The target is a SnoaL-like domain-containing protein: MSNNLDIIRSLYKAFAIGDIPAVLAVFSPDMHWTEAEGGPYGGVFIGPDAVLENVFMKLCGEWNGFAAVPREFVADGSTVVALGEYSGSYKATGKSFKAPFAHVWKFEDGKVVSFHQYTDTVVHQRPLQA

The starting binder is a nanobody, numbered sequentially along its chain: QVQLVESGGGLVQPRGSLRLSCAASGFTLSISLMSWYRQAPGKEREMVSTIYSKGDITNYSDSVKGRFTISRDNAKNTVYLHMNSLKPEDTAVYYCNAYVGQRSPWGQGTQVTVSS

All structures and binding effects described here are predictions rather than measurements, and they may be mistaken.

## Trial 1: L33F

With L33F in CDR1, predicted affinity falls. The binder's L33 rests against I20, P21 and L52, a nonpolar patch on the target's helices. Phenylalanine is also hydrophobic, but its larger, rigid ring may not fit the space that leucine fills. The variant has no reliable pose to confirm this, and the starting design remains the incumbent.

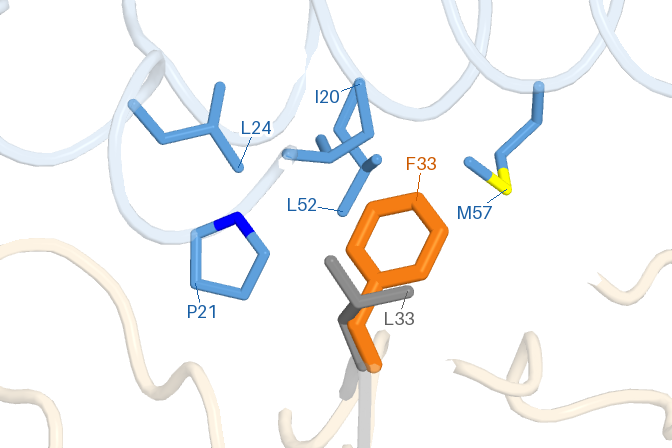
L33F laid onto the earlier pose near I20, P21, L24, L52 and M57, with the old side chain gray, the new one orange and target residues blue. Each close-up shows one of several predicted models, with close polar atoms joined by dashes; the description keeps to bonds found in a majority of the models.

## Trial 2: Y52K+N97K

Computed binding goes down sharply with Y52K+N97K. In the incumbent, Y52 of CDR2 lies against the target's M57, while N97 of CDR3 only grazes the target's P21. The pair removes an aromatic ring and puts positive charges near nonpolar side chains. The resulting pose is uncertain, and neither mutation can be blamed individually. Both are discarded.

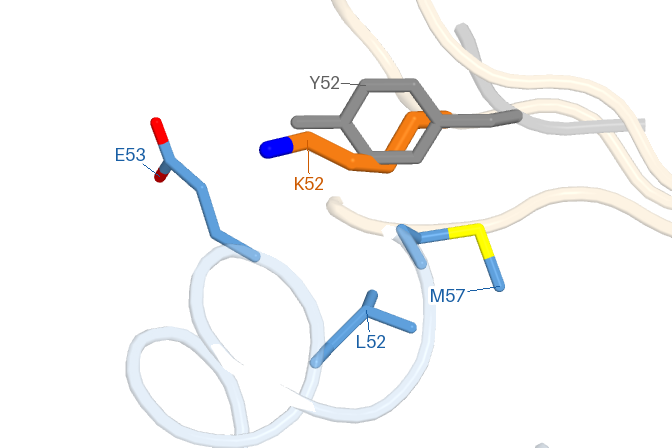
Y52K beside the target's L52, E53 and M57.

## Trial 3: Q102S

Q102S leaves predicted affinity about the same. The CDR3 glutamine reaches P29 in a target loop, whereas the shorter serine makes no lasting contact. Since losing that contact costs so little, it is probably peripheral. The incumbent keeps Q102.

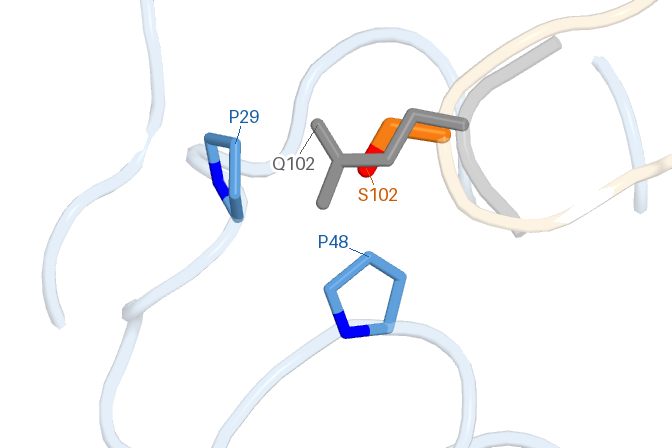
Q102S with the target's P29 and P48.

## Trial 4: I31V+Y99D

Predicted affinity decreases steeply for I31V+Y99D. I31 in CDR1 has no regular partner on the target, but Y99 in CDR3 leans on the target's helical L24 and L52. Aspartate would give up that packing and bring a negative charge close to the target's D49. This makes Y99D the likelier culprit, although the mutations are not separated and the variant cannot be placed with confidence. Neither is kept.

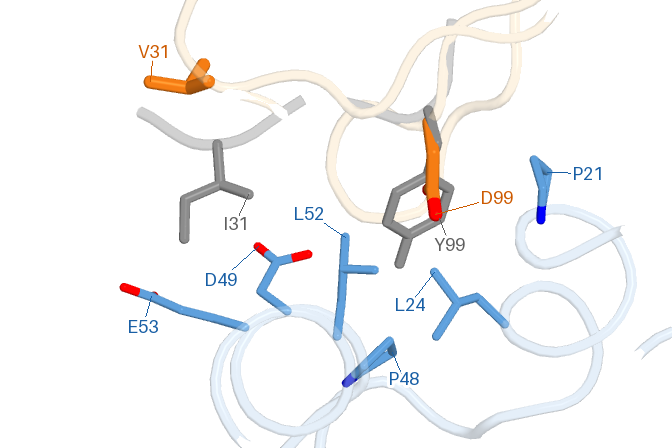
I31V+Y99D laid onto the earlier pose, with the target's P21, L24, P48, D49, L52 and E53.

## Trial 5: I57V

Computed binding holds roughly steady with I57V. The binder's I57, in CDR2, touches the target's M57, C60 and G61. Valine, one carbon smaller, retains only the contact with C60. The extra reach of isoleucine seems to contribute little, but trimming it brings no clear gain either, so the incumbent stays.

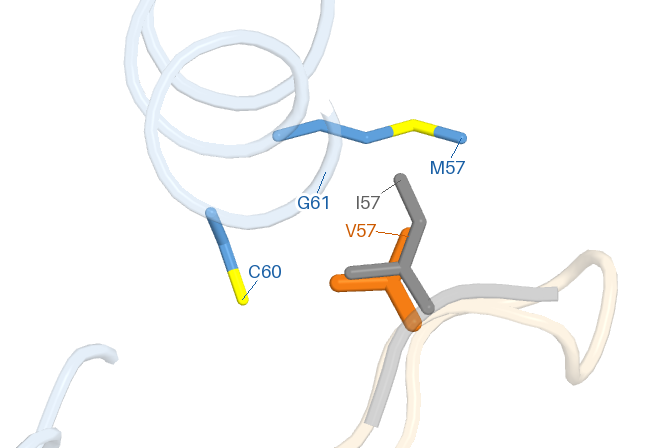
I57V next to the target's M57, C60 and G61.

## Trial 6: Y99L

Y99L lowers predicted affinity. Leucine might seem a natural partner for the target's L24 and L52, which the tyrosine contacts, but it is shorter and has no polar tip. No dependable pose emerges, so it is only an inference that this CDR3 position needs more than a hydrophobic side chain. Y99 stays.

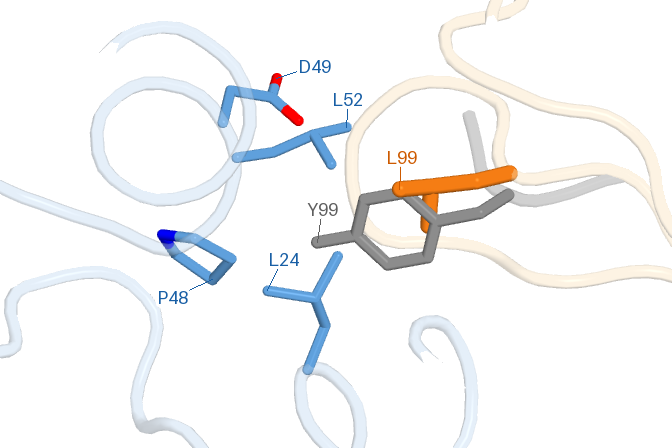
Y99L among the target's L24, P48, D49 and L52.

## Trial 7: Y99R

With Y99R, predicted affinity rises. Arginine gives up the tyrosine's contact with the target's L52, but still lies along L24 and adds a salt bridge to D49. It appears to suit this mixed surface: its carbon chain covers nonpolar atoms while its positively charged end meets the acid. The Y99R design becomes the incumbent.

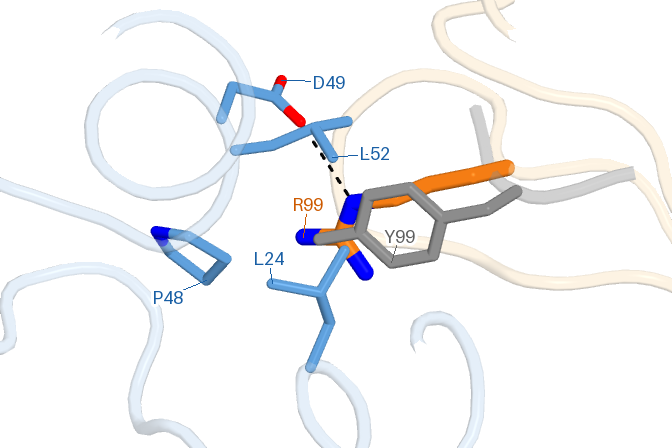
Y99R with the target's L24, P48, D49 and L52.

## Trial 8: Y52K

Y52K, now tried alone on the R99 incumbent, sends computed binding far down. The CDR2 tyrosine here sits against both L52 and M57 of the target. A flexible lysine may be unable to replace that broad nonpolar contact with the rest of CDR2 as it stands, though the pose is too uncertain to show what happens. The mutation is not retained.

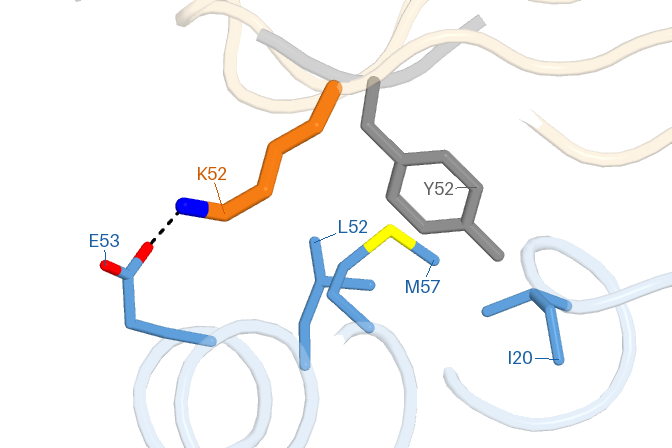
Y52K near the target's I20, L52, E53 and M57.

## Trial 9: L29S+T58V

Predicted affinity is essentially unchanged by L29S+T58V. Binder position 29, in CDR1, has no consistent contact with the target as either leucine or serine. Position 58, in CDR2, just brushes the target's C60 as either threonine or valine. Neither mutation adds a contact in this setting, and the incumbent is unchanged.

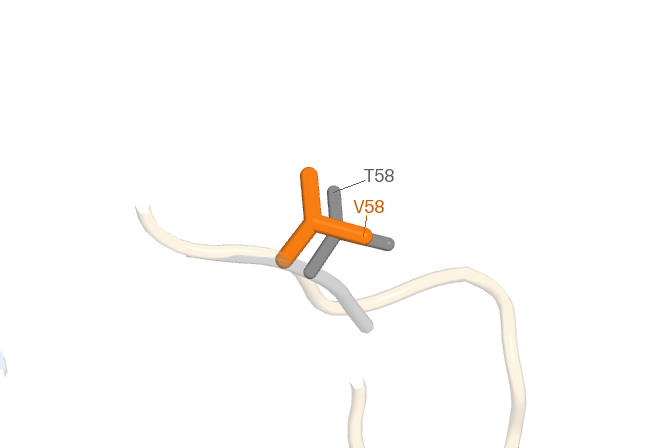
T58V, with no target residue close enough to be drawn.

## Trial 10: Y52V+R99K

For Y52V+R99K, predicted affinity decreases. The binder's V52 still meets the target's M57 but no longer reaches its L52, while K99 preserves both the packing with L24 and the salt bridge to D49. Elsewhere, the binder's S32 gains a hydrogen bond to D49, its K54 forms a salt bridge with the target's E53, and its I57 loses touch with C60.

The new polar contacts may not make up for the lost packing, or lysine may hold D49 less well than arginine. The trial cannot tell these apart, and both mutations are dropped.

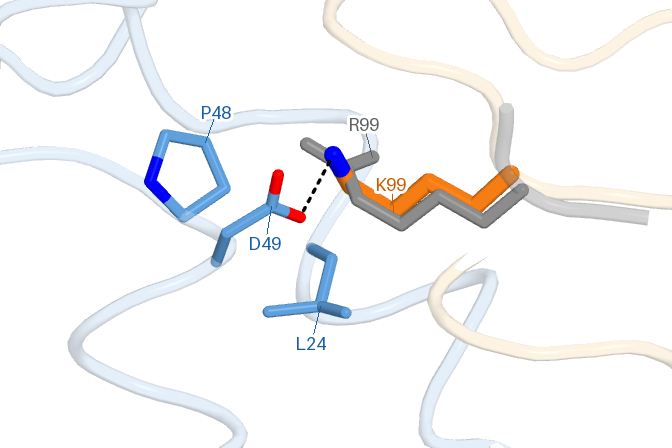
R99K beside the target's L24, P48 and D49.

## Trial 11: R99E

R99E produces a large fall in predicted affinity. It replaces the arginine that contacts the target's L24 and pairs with D49 by a side chain carrying the same charge as D49. No trustworthy pose is found, but repulsion in place of attraction is a plausible cause, and it would also fit the result with aspartate in trial 4. The incumbent keeps R99.

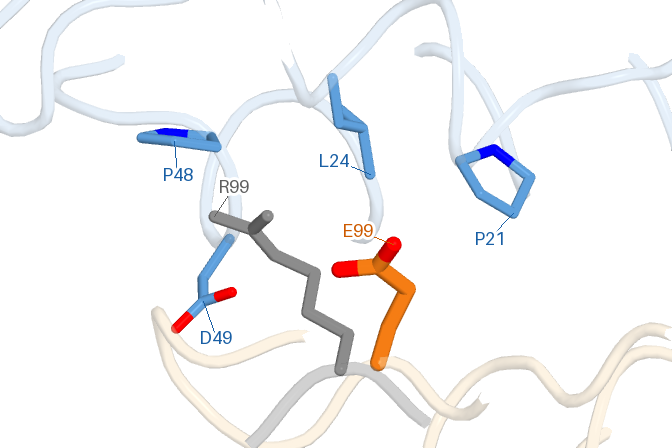
R99E with the target's P21, L24, P48 and D49.

## Trial 12: N59K+G101R

Computed binding goes down with N59K+G101R. N59 in CDR2 hydrogen-bonds to the backbone of G18 in a target loop; lysine loses that bond and lies against the target's C60 instead. In CDR3, R101 is only in glancing contact with D49, as the glycine was, so the added charge finds no salt bridge.

Other contacts shift too. The binder's Y52 reaches C60, its I57 leaves the target's M57, and its Q102 trades P29 for a backbone hydrogen bond to D49. Losing the bond to G18 may matter, but the mutations are not tested separately. Neither is carried forward.

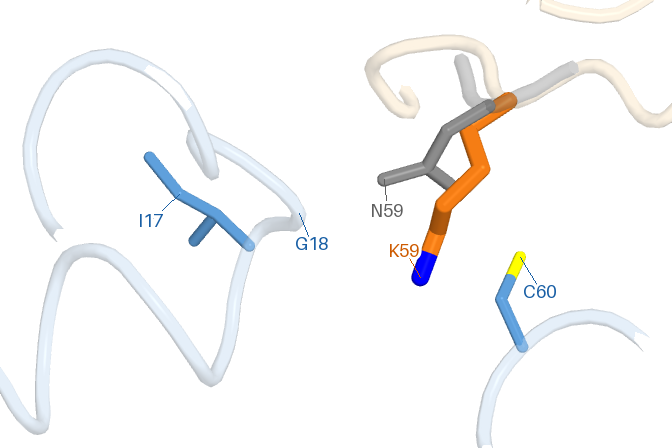
N59K near the target's I17, G18 and C60.

## Trial 13: S30G

S30G makes no real difference to predicted affinity. Neither serine nor glycine at this CDR1 position engages the target in a sustained way, and the added backbone freedom has no evident effect. The incumbent still differs from the start only by Y99R.

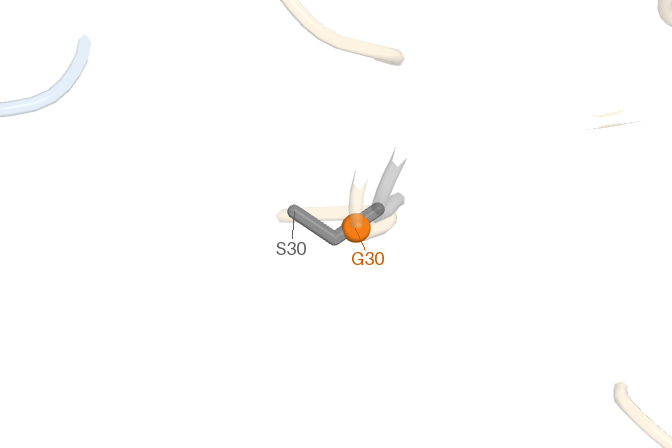
S30G, with no target residue near enough to be shown.

## Trial 14: Y52K+T58V

Predicted affinity increases with Y52K+T58V. The binder's K52 gives up the tyrosine's contact with the target's L52, but stays against M57 and forms a salt bridge with E53. V58 nestles against the target's I20 and M57, where threonine merely skimmed C60. Meanwhile, the binder's L33 loses P21, and its I57 no longer packs against M57 or C60.

Y52K alone lowered computed binding sharply on this same incumbent, and T58V alongside L29S changed little. The two therefore seem to depend on each other. Valine has a methyl where threonine has a hydroxyl, and may supply the nonpolar packing that lets lysine replace the ring and reach E53. The new incumbent carries both mutations along with Y99R.

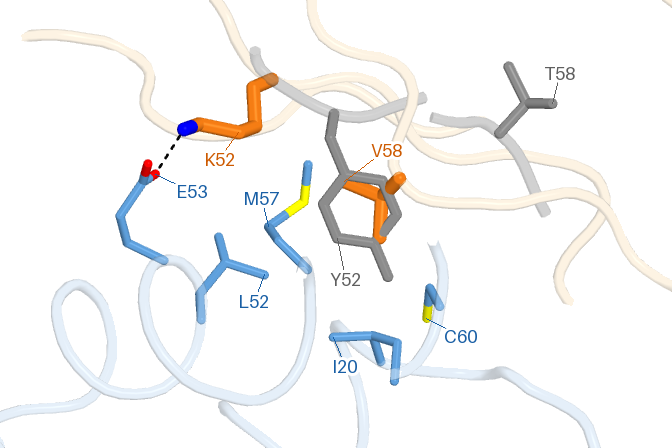
Y52K+T58V with the target's I20, L52, E53, M57 and C60.

## Trial 15: S53F

Under S53F, predicted affinity falls a long way. The binder's S53 has no steady partner on the target, and the variant lacks a credible pose, so contacts do not explain the loss. A bulky ring might disturb CDR2 right beside K52. The serine is retained.

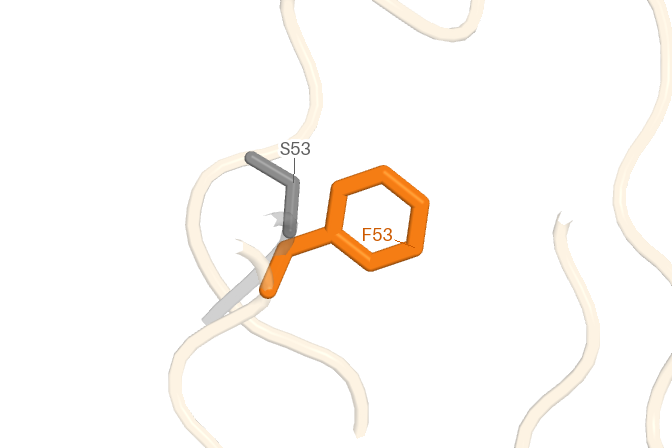
S53F, with no target residue within drawing range.

## Trial 16: V58T+R99H

V58T+R99H brings a steep decrease in predicted affinity. Threonine returns a hydroxyl to the spot where V58 meets the target's I20 and M57. Histidine, shorter than arginine and mostly uncharged at neutral pH, is a poor candidate for the salt bridge with the target's D49. Either mutation could be responsible, and the pose is too doubtful to decide. The incumbent stands.

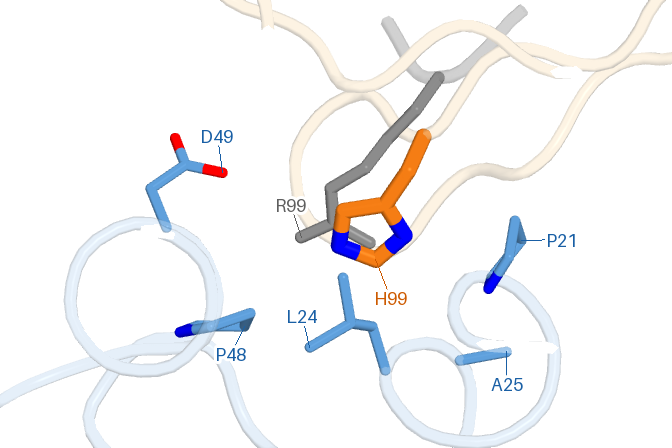
R99H near the target's P21, L24, A25, P48 and D49.

## Trial 17: L29S

With L29S alone, computed binding goes up. Neither side chain at this CDR1 position makes a persistent contact with the target, so the contacts offer no explanation. An indirect effect on loop shape is possible, and it may depend on the background, since the pair containing L29S in trial 9 was neutral. L29S joins the incumbent.

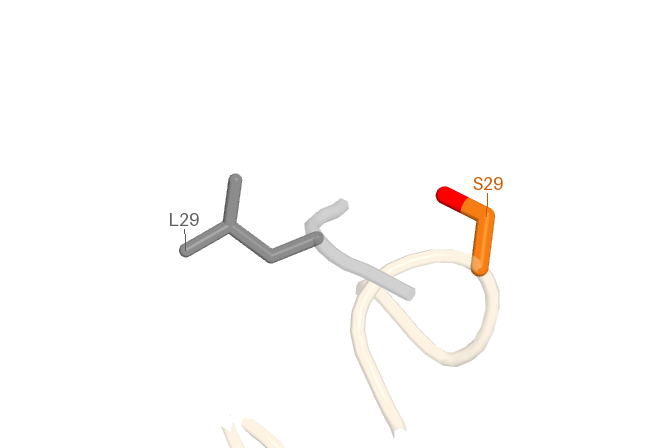
L29S, with the old binder laid onto the new pose and no target residue close enough to be drawn.

## Trial 18: I57L

Predicted affinity stays about level with I57L. The binder's I57 now makes only faint contact with the target's M57, and leucine does the same. As with valine in trial 5, swapping one aliphatic side chain for another here seems to matter little. The incumbent keeps I57.

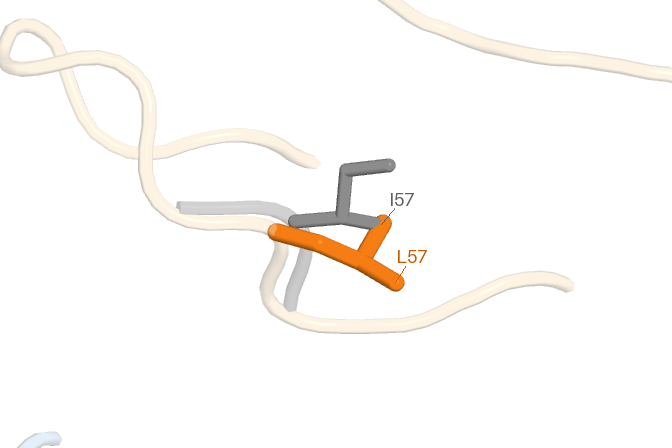
I57L, with no target residue close enough to appear.

## The final design and what the target wants

The best design carries L29S+Y52K+T58V+Y99R. Its predicted affinity is far higher than that of the start, and its interface is modelled with confidence.

Final sequence: QVQLVESGGGLVQPRGSLRLSCAASGFTSSISLMSWYRQAPGKEREMVSTIKSKGDIVNYSDSVKGRFTISRDNAKNTVYLHMNSLKPEDTAVYYCNARVGQRSPWGQGTQVTVSS

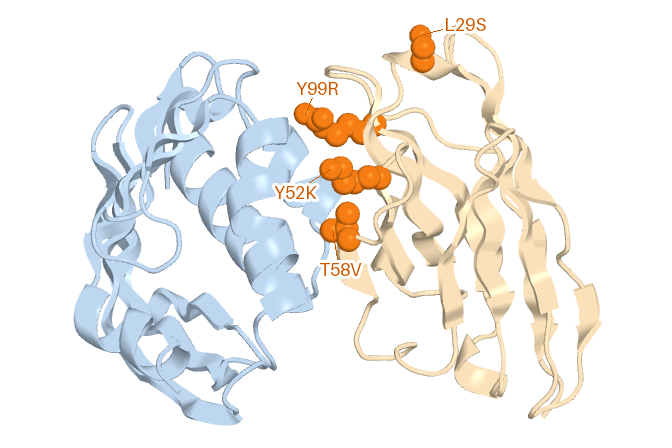
The whole final complex, with the target pale blue, the binder pale orange and the side chains that differ from the start as orange spheres.

The predictions favor a binder that covers the nonpolar surface of the target's helices and pairs positive charges with the acids beside it. Binder position 99 does best with arginine, which forms a salt bridge to the target's D49. Lysine at binder position 52 pairs with E53 and lies against M57, but is favored only in designs that also have valine at 58. That compact hydrophobic side chain fits against the target's I20, L52 and M57.

Around these, the binder's L33 contacts the target's L52, and its T50 contacts P21. The target's G18 and D19 loop is held by the binder's N59, hydrogen-bonded to the G18 backbone, and by two framework residues that were never varied: Y37, which hydrogen-bonds to D19, and M47, which lies against both G18 and D19. Serine is preferred at binder position 29 in this background, for no visible reason, while positions 30, 57 and 102 tolerate the modest substitutions tried.

The predictions argue against an acid or leucine at binder position 99, phenylalanine at 33 or 53, and lysine at 52 while threonine remains at 58. They also caution against adding positive charge indiscriminately: it helps computed binding where it reaches a target acid and the surrounding nonpolar surface stays covered.